The site on this target, a Roadblock/LAMTOR2 domain-containing protein from Methanosarcinales, poses two chemical problems at once. A helical face rich in methionine, alanine and leucine needs nonpolar cover, while the strand edge beside it needs backbone hydrogen bonds. Loops bearing lysine, arginine and aspartate border both. The starting design, a 66-residue minibinder, lays a long helix across the face and pairs a strand with the edge.

All structures and effects on binding described here are computed predictions, not laboratory measurements.

Target sequence: MTTMNALNQTLSDLHVRAAIEASAIVSRNGVLITANAPKDASLFAAMAATMLGAAEITAEGLHRKVPDRMIVESRYGRLIVTGAGRKMLLATLINPNTNLGMVLVEIEKTTENIVNIVERIRKLN

Starting binder: SDEPFAEVAAIAAGPASRVLDDELGVEDASGVTMRVTIELEGDPDHPPVFEVDPEATRAAERRLEQ

Here is the predicted structure of the unmutated complex.
């Protein structure tokens, strides 16, 4: 299974396990790697990277640990941006009625899979 | 101190508003208060949460459009 196919599958699995409106795997500099269901994947990716990137720059300037997750909530929906290792981030959009706690559990599993796929961590089946 | 991350939250509201508009068909996502949680070092049970007013969200959104 190719790296791209494995990344696509991990997003598909996330959508099966949780009520996700849209998701994307994005490099930390904003390059879209792959996505599931966004109407404008490039915009989705660029906006997510901007959000976490601002936190990263600020943390580095203060010599503090870079935050690994940012959640923006409104009455219309929630956008969750989570680091996935050193190189990637996972962006996830959910409706306001979705259980955030359950989604966060599934996001953690998904980011672990992304790290395993991208950072050459070999896992025996 | 967490004060520098209040500015990060205000900055993030612009991109988030744009995503909500485009992806969920919301006409004016910037017209409501947003709550921004940034998971910093410290008490994991009480991560800092910043409220971002519509005025600040609109300012951040305008910066993106330039």
């Amino acid at each position: 299974m190719t790296t791209m196919n494995a990344l696509n599958q991990t997003l598909s699995d996330l959508h099966v396990r949780a009520a996700i409106e849209a998701s994307a795997i994005v490099s930390r500099n904003g390059v879209l790697i792959t996505a599931n269901a966004p109407k404008d994947a490039s915009l989705f990716a660029a906006m997510a990277a901007t959000m976490l990137g601002a936190a990263e720059i600020t943390a580095e300037g203060l010599h503090r640990k870079v935050p690994d997750r940012m959640i923006v909530e409104s009455r219309y929906g929630r956008l969750i941006v989570t680091g996935a290792g050193r190189k990637m981030l996972l962006a996830t959009l959910i409706n306001p009625n979705t259980n955030l706690g359950m989604v966060l559990v599934e996001i953690e599993k998904t980011t672990e899979n992304i790290v395993n796929i991208v950072e050459r961590i070999r896992k025996l089946n | 101190s967490d004060e520098p991350f209040a500015e990060v939250a205000a900055i993030a509201a612009g991109p988030a508003s744009r995503v909500l508009d485009d992806e969920l068909g919301v006409e004016d996502a910037s017209g409501v208060t947003m709550r921004v949680t940034i998971e910093l070092e410290g008490d994991p049970d009480h991560p800092p949460v910043f409220e971002v007013d519509p005025e600040a969200t609109r300012a951040a959104e305008r910066r993106l459009e330039q």

Every swap is in the binder. Each variant is built on and compared with the parent, the best design up to that point, which changes only where stated.

## Variant 1: positions 22, 23 and 32

This variant has serine in place of Asp22, valine in place of Glu23 and glutamate in place of Val32. Asp22 touches target Leu43, Val32 meets target Arg75 and Tyr76, and Glu23 hydrogen-bonds to the backbone of target Lys39 and Asp40.

Relative to the parent, the swaps greatly weaken the predicted association. No reliable binding geometry emerges. Valine cannot make Glu23's side-chain hydrogen bonds, which may contribute.

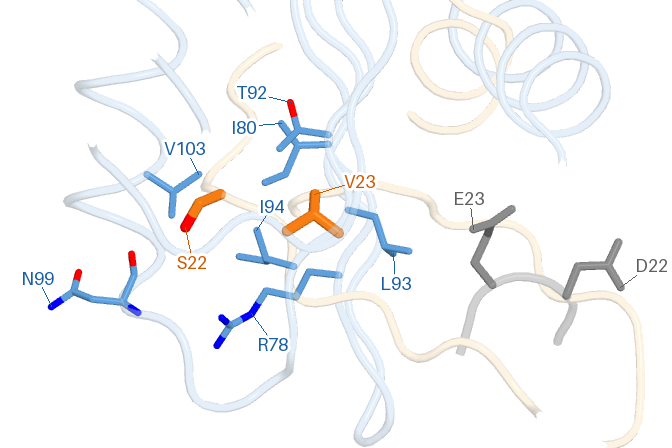
Valine in place of Glu23 and serine in place of Asp22, overlaid on the parent's pose with target Arg78, Ile80 and Leu93 (old side chains gray, new orange, target blue). These views use one predicted model apiece and draw its polar contacts as dashes; only those that persist from model to model count as bonds in the text.

## Variant 2: positions 24 and 37

Glutamate goes in place of Leu24, which rests against target Leu93, and glutamine in place of Thr37, whose backbone pairs with target Ile71.

In this model, the binder appears much worse at binding the target. Its placement is uncertain. A charge beside a leucine could be costly, as could losing threonine's preference for strands.

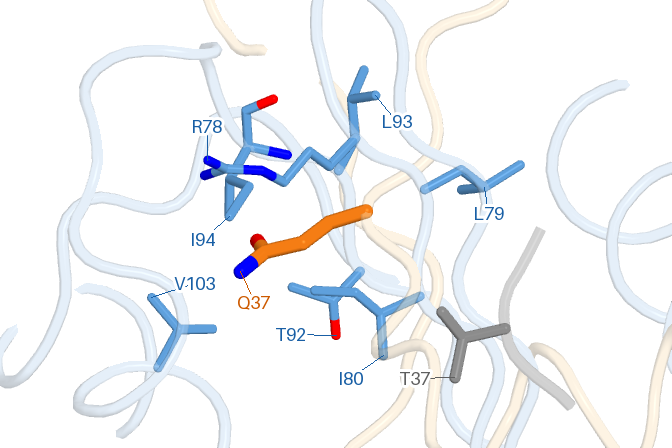
Glutamine in place of Thr37, overlaid on the parent's pose with target Arg78, Leu79 and Ile80.

## Variant 3: positions 16, 20 and 37

Here glutamate stands in place of Ala16, and isoleucine in place of both Leu20 and Thr37. The old residues meet target Val72, Gly77 and Ile71, respectively.

As far as predicted binding goes, the combination is highly detrimental. The model cannot dock it convincingly. One plausible cause is that glutamate brings bulk and charge to a nonpolar spot occupied by a methyl group.

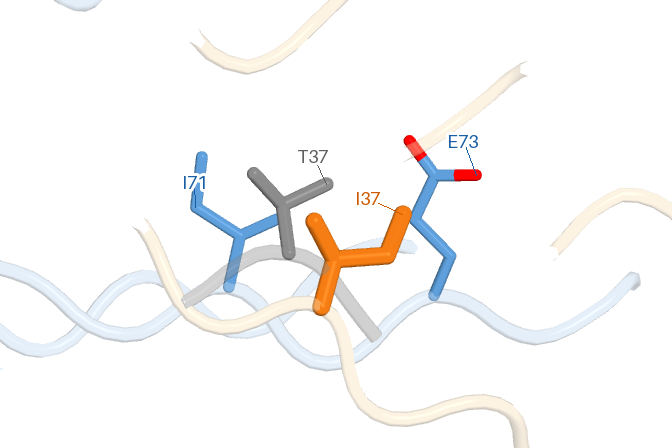
Isoleucine in place of Thr37, with target Ile71 and Glu73.

## Variant 4: positions 11 and 24

The swaps are phenylalanine in place of Ile11, which grazes target Ala54, and methionine in place of Leu24, the neighbor of target Leu93.

The computed association is far weaker than the parent's. No trustworthy complex is available to explain why. Both swaps stay nonpolar, so shape may matter as well as hydrophobicity.

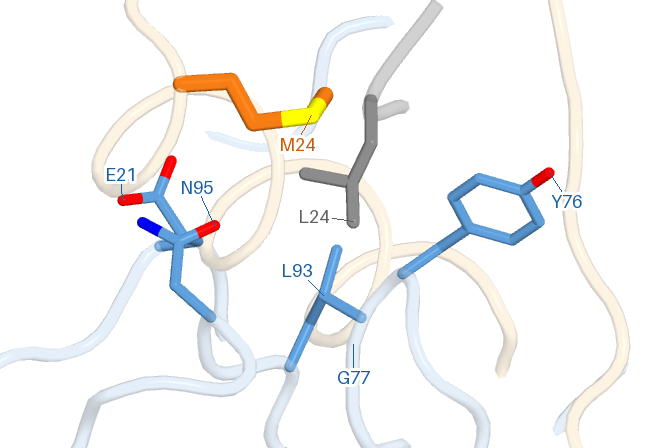
Methionine in place of Leu24, overlaid on the parent's pose with target Glu21, Tyr76 and Leu93.

## Variant 5: positions 23 and 41

Aspartate in place of Glu23 shortens the side chain that reaches the backbone of target Lys39 and Asp40. Arginine in place of Glu41 reverses the charge beside target Lys65.

The modelled binder appears much worse at binding, and its position is unresolved. Aspartate may fall short of the backbone, or arginine may repel the lysine.

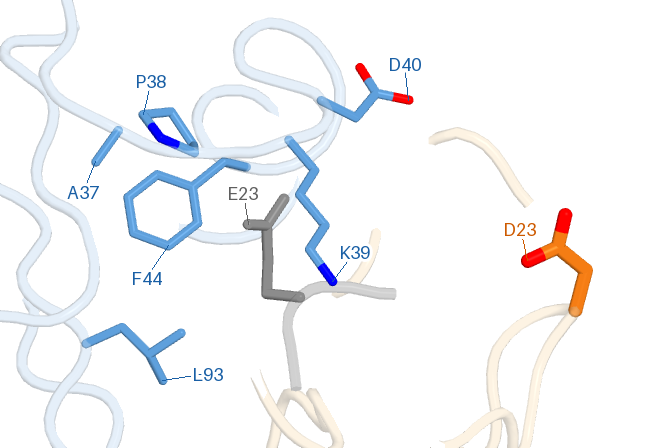
Aspartate in place of Glu23, overlaid on the parent's pose with target Pro38, Lys39 and Asp40.

## Variant 6: positions 35 and 41

This variant carries glutamate in place of Arg35, whose backbone pairs with target Glu73, and proline in place of Glu41, next to target Lys65.

For predicted binding, the pair is strongly detrimental. No dependable pose results. Setting a glutamate opposite target Glu73 could cause repulsion, though the two swaps are not separated here.

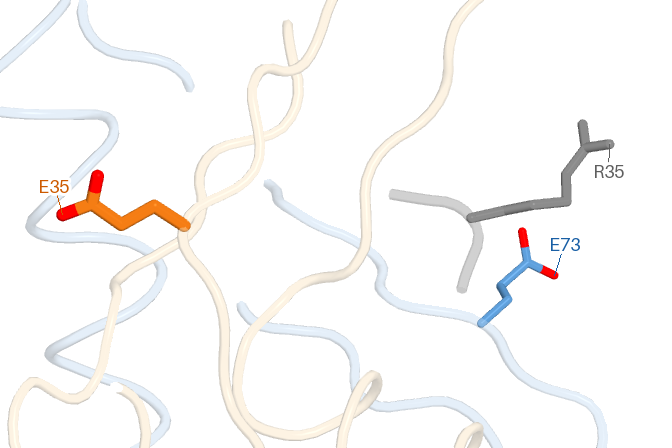
Glutamate in place of Arg35, overlaid on the parent's pose with target Glu73.

## Variant 7: positions 20 and 34

Alanine goes in place of Leu20, which covers target Gly77, and threonine in place of Met34, which lies against target Val72.

Relative to the parent, the predicted association weakens sharply. The binder finds no well-defined placement. Both replacements are shorter and may leave nonpolar space unfilled over the target's sheet.

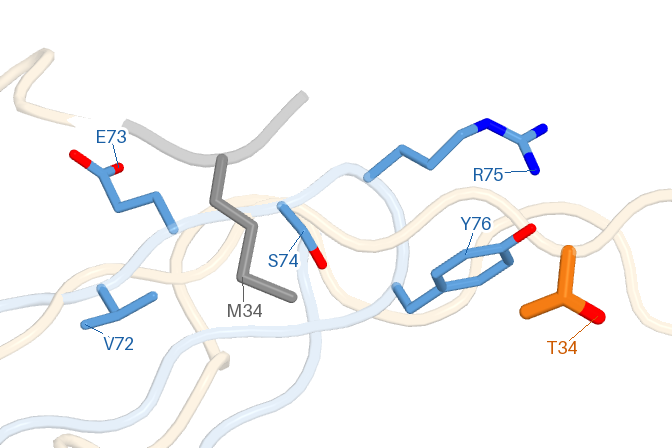
Threonine in place of Met34, overlaid on the parent's pose with target Val72, Ser74 and Tyr76.

## Variant 8: positions 15 and 41

The swaps are alanine in place of Pro15, a helix residue touching target Met47, and proline in place of Glu41, a loop residue touching target Lys65.

In this model, they appear to leave the binder better at binding the target. Both are carried forward in the new parent.

Ala15 reaches target Met51 as well as Met47, and Pro41 adds target Val66. Binder Ala16 and Val19 gain target Leu79 and Leu93, respectively, and binder Glu39 adds a backbone hydrogen bond to target Asp68. Alanine restores the backbone NH that proline lacks, probably helping the helix settle, while proline may steady the loop. Neither swap earns the credit alone, but this result suggests that variant 6 suffered chiefly from its Arg35 swap.

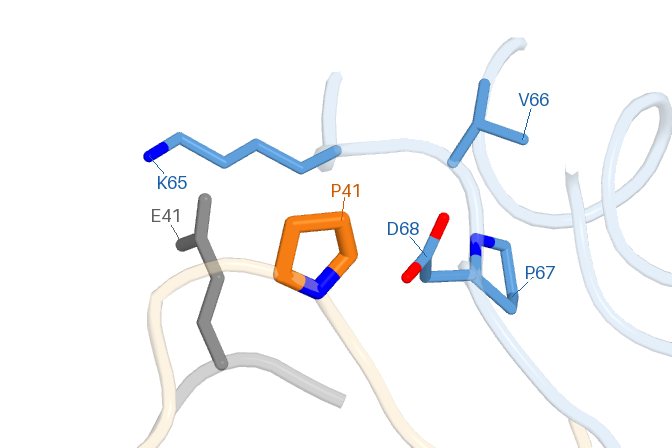
Proline in place of Glu41, with the old binder overlaid on the new pose beside target Lys65, Val66 and Pro67.

## Variant 9: positions 6, 40 and 42

This variant has glutamate in place of Ala6, phenylalanine in place of Leu40 and aspartate in place of Gly42. Leu40 leans on target Pro67, and the other two have no consistent partner.

As far as predicted binding goes, the set is beneficial. All three swaps pass into the new parent.

Phe40 spans target Arg64 and Pro67, Asp42 meets target Lys65, and Glu6 stays off the interface. The broad ring probably covers more of the target loop, and an acid suits its positive charge. Together these may outweigh binder Ser1 losing a hydrogen bond to target Arg64, and binder Pro41 losing target Val66.

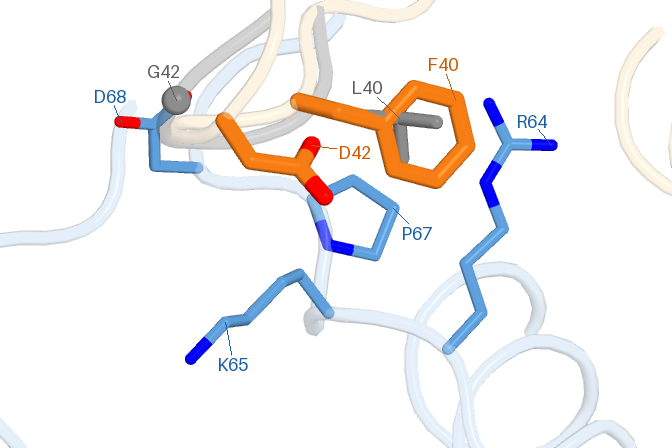
Phenylalanine in place of Leu40 and aspartate in place of Gly42, with target Arg64, Lys65 and Pro67.

## Variant 10: positions 1 and 42

Lysine goes in place of Ser1, which only brushes target Arg64, and glutamate in place of Asp42, beside target Lys65.

The swaps leave the computed association essentially unaltered. Lys1 remains peripheral and Glu42 keeps the lysine contact, so either acid seems to serve.

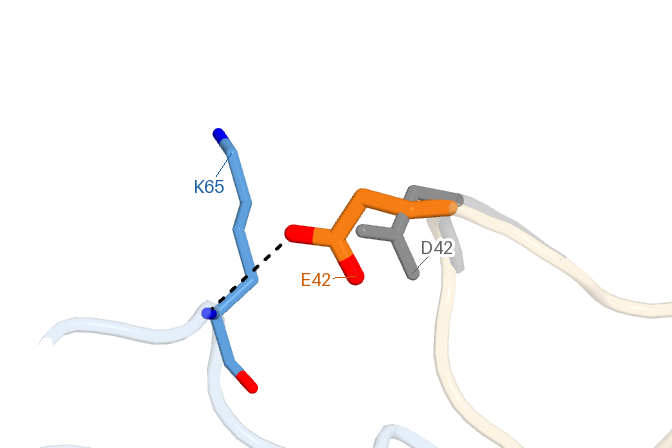
Glutamate in place of Asp42, with target Lys65.

## Variant 11: positions 32 and 38

Here histidine stands in place of Val32, against target Tyr76, and glutamine in place of Ile38, against target Pro67 and Met70.

The modelled binder appears much worse at binding. His32 hardly reaches the tyrosine, and Gln38 has no stable partner. The binder shifts, and its Asp2, Pro4 and Phe5 lose target Arg64, Leu62 and Ala59, respectively. Polar side chains probably anchor the two ends of the strand poorly.

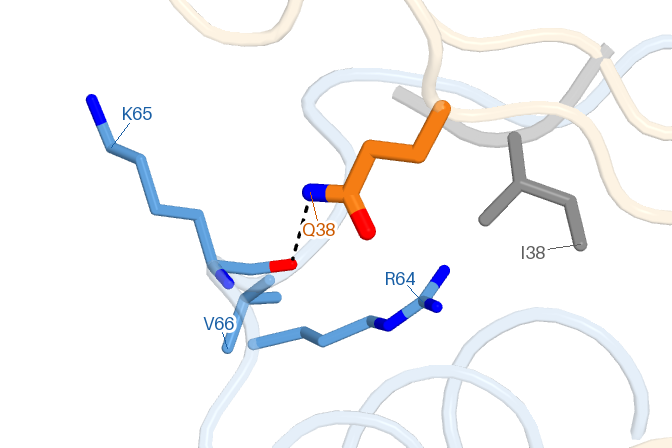
Glutamine in place of Ile38, with the old binder overlaid on the new pose beside target Arg64, Lys65 and Val66.

## Variant 12: positions 2 and 12

Glutamine goes in place of Asp2, which forms a salt bridge with target Arg64, and isoleucine in place of Ala12, which faces target Met51.

For predicted binding, the pair is detrimental. The salt bridge disappears. Ile12 adds target Met70, but binder Phe5, Ala16 and Val19 lose target Leu62, Leu79 and Leu93, respectively. The larger side chain may prop the helix away from the surface.

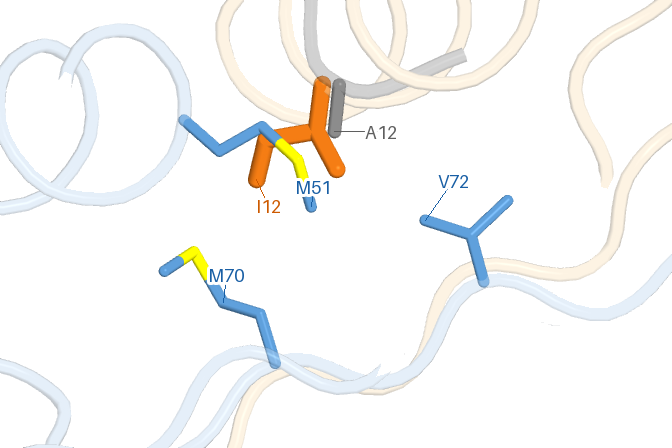
Isoleucine in place of Ala12, with target Met51, Met70 and Val72.

## Variant 13: positions 39 and 40

The swaps are aspartate in place of Glu39 and tyrosine in place of Phe40. Glu39 pairs with the target backbone, forms a salt bridge with target Arg69 and sits near the like charge of target Asp68. Phe40 touches target Arg64 and Pro67.

Relative to the parent, the predicted association weakens. Asp39 keeps the pairing and the bridge while avoiding the like charge. Tyr40 trades target Arg64 for Lys65 and Val66, and binder Asp2 loses its salt bridge. The hydroxyl may reposition the ring, although aspartate also suits strands less well.

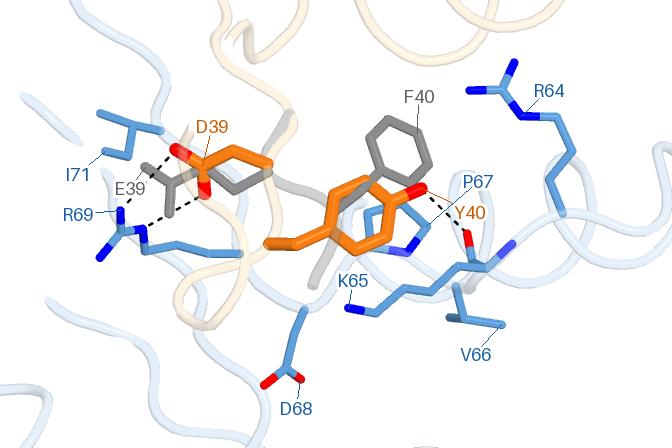
Aspartate in place of Glu39 and tyrosine in place of Phe40, with target Arg64, Pro67, Asp68 and Arg69.

## Variant 14: positions 5, 20 and 42

This variant has methionine in place of Phe5, alanine in place of Leu20 and proline in place of Asp42. Phe5 nestles among target Ala55, Thr58, Ala59, Leu62 and Arg64. Leu20 covers target Gly77, and Asp42 meets target Lys65.

In this model, the binder appears far worse at binding. Met5 retains only target Thr58 and Ala59, Ala20 loses its contact, and Pro42 just skims the lysine. New contacts from binder Leu24 and Ala29 to target Tyr76 apparently cannot offset losses at three separate sites.

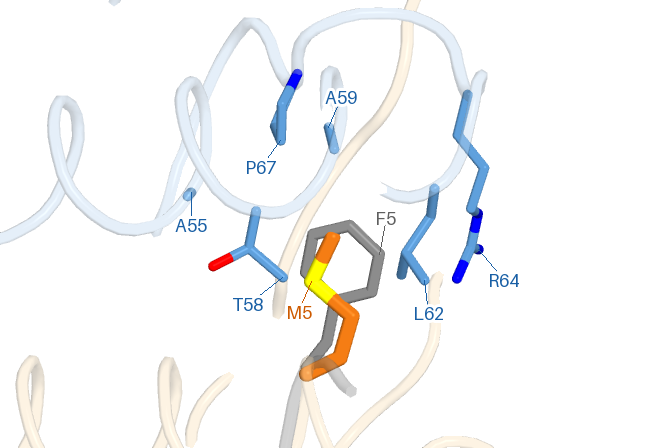
Methionine in place of Phe5, with target Thr58, Ala59, Leu62 and Arg64.

## Variant 15: positions 18 and 64

Leucine goes in place of Arg18, which lies along target Met47. Alanine goes in place of Leu64, in the binder's second helix, which lightly touches target Met47 and Thr50.

As far as computed binding goes, these swaps are detrimental. Leu18 meets target Leu43 instead, and Ala64 makes no lasting contact. Binder Ala15, Ala16 and Val19 lose target Met51, Leu79 and Leu93, respectively, while other contacts form nearby. Uncovering Met47 may let the helix settle less favorably.

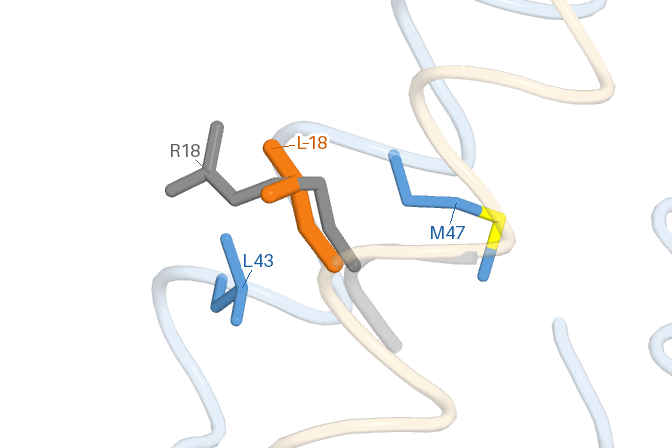
Leucine in place of Arg18, with target Leu43 and Met47.

## Variant 16: positions 18 and 38

Here lysine stands in place of Arg18, beside target Met47, and methionine in place of Ile38, beside target Pro67 and Met70.

The predicted association is about the same as the parent's. Lys18 keeps target Met47, and Met38 keeps target Met70 but not Pro67. Lysine's long hydrocarbon stem likely mimics arginine's, and methionine preserves a nonpolar contact that glutamine did not.

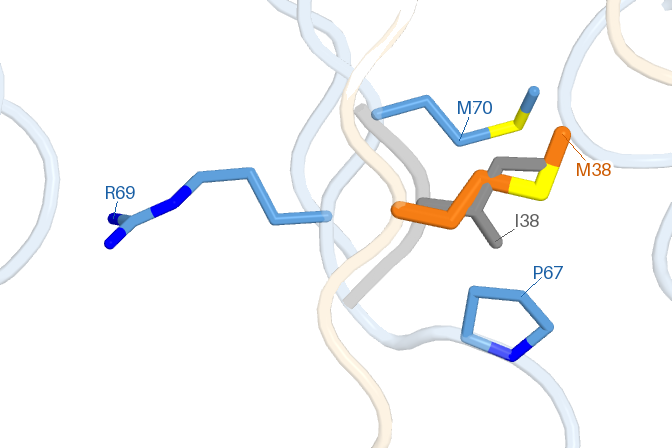
Methionine in place of Ile38, with target Pro67, Arg69 and Met70.

## Variant 17: positions 22 and 29

Asparagine goes in place of Asp22, which touches target Leu43 near the like charge of target Asp40. Serine goes in place of Ala29, at the fringe of target Tyr76.

The modelled binder appears no better or worse at binding. Asn22 keeps the leucine contact without the charge, and Ser29 meets the tyrosine more fully. The apparent repulsion probably costs little at this edge.

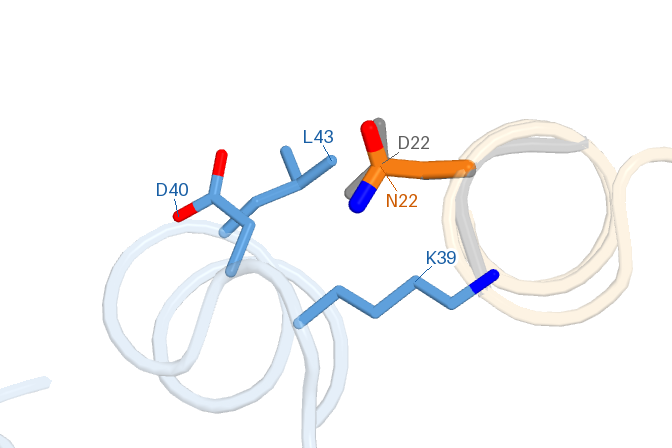
Asparagine in place of Asp22, with target Lys39, Asp40 and Leu43.

## Variant 18: positions 15, 24 and 40

The swaps are glycine in place of Ala15, valine in place of Leu24 and leucine in place of Phe40. Ala15 touches target Met47 and Met51, Leu24 target Glu21 and Leu93, and Phe40 target Arg64 and Pro67.

For predicted binding, the combination is severely detrimental. No credible pose remains. Every swap removes nonpolar surface, and glycine and valine may also loosen the helix.

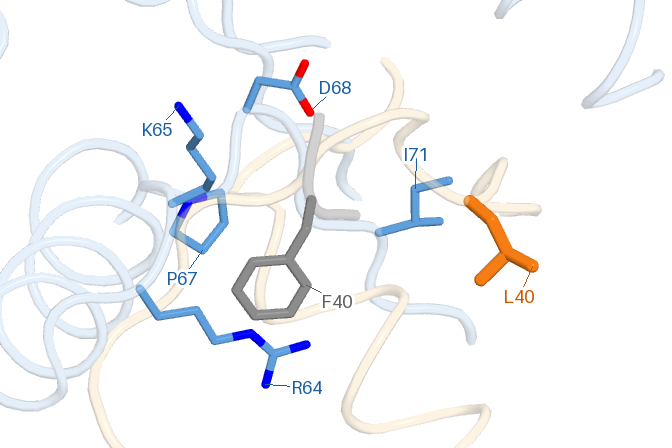
Leucine in place of Phe40, overlaid on the parent's pose with target Arg64, Lys65 and Pro67.

## What the predictions favor

The best design overall is variant 9, which has a confidently modelled interface and is predicted to bind far better than the start. It carries glutamate in place of Ala6, alanine in place of Pro15, phenylalanine in place of Leu40, proline in place of Glu41 and aspartate in place of Gly42.

Final binder: SDEPFEEVAAIAAGAASRVLDDELGVEDASGVTMRVTIEFPDDPDHPPVFEVDPEATRAAERRLEQ

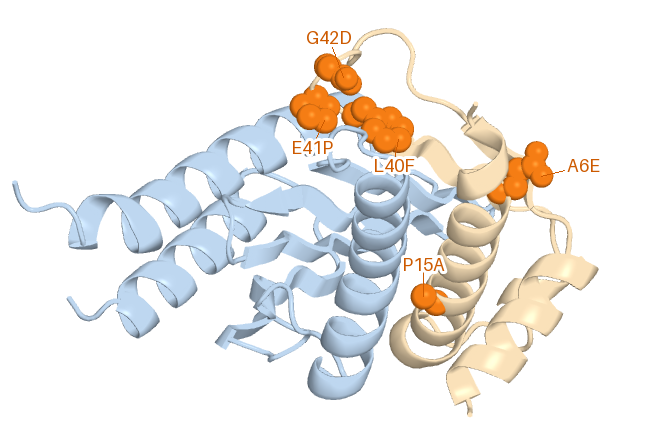
The whole final complex, with the target pale blue, the binder pale orange and side chains that differ from the start as orange spheres.

Because swaps come in groups, preferences at single positions are inferences. Along the binder's helix, the predictions favor phenylalanine at 5 by target Thr58 and Leu62, alanines at 12, 15 and 16, and nonpolar Val19, Leu20 and Leu24 over the target's sheet. Position 18 suits a long arginine or lysine against target Met47, and Glu23 supplies the reach to bond with the backbone of target Lys39 and Asp40.

The binder's strand should keep its backbone pairing through 35, 37 and 39, with nonpolar side chains at 32, 34 and 38. Against the target's basic loop, the favored arrangement is binder Asp2, Phe40, Pro41 and either acid at 42.

The predictions argue against bulk or charge at the close-fitting alanines, proline or glycine at 15, smaller or polar replacements for the nonpolar anchors, and an acid opposite target Glu73.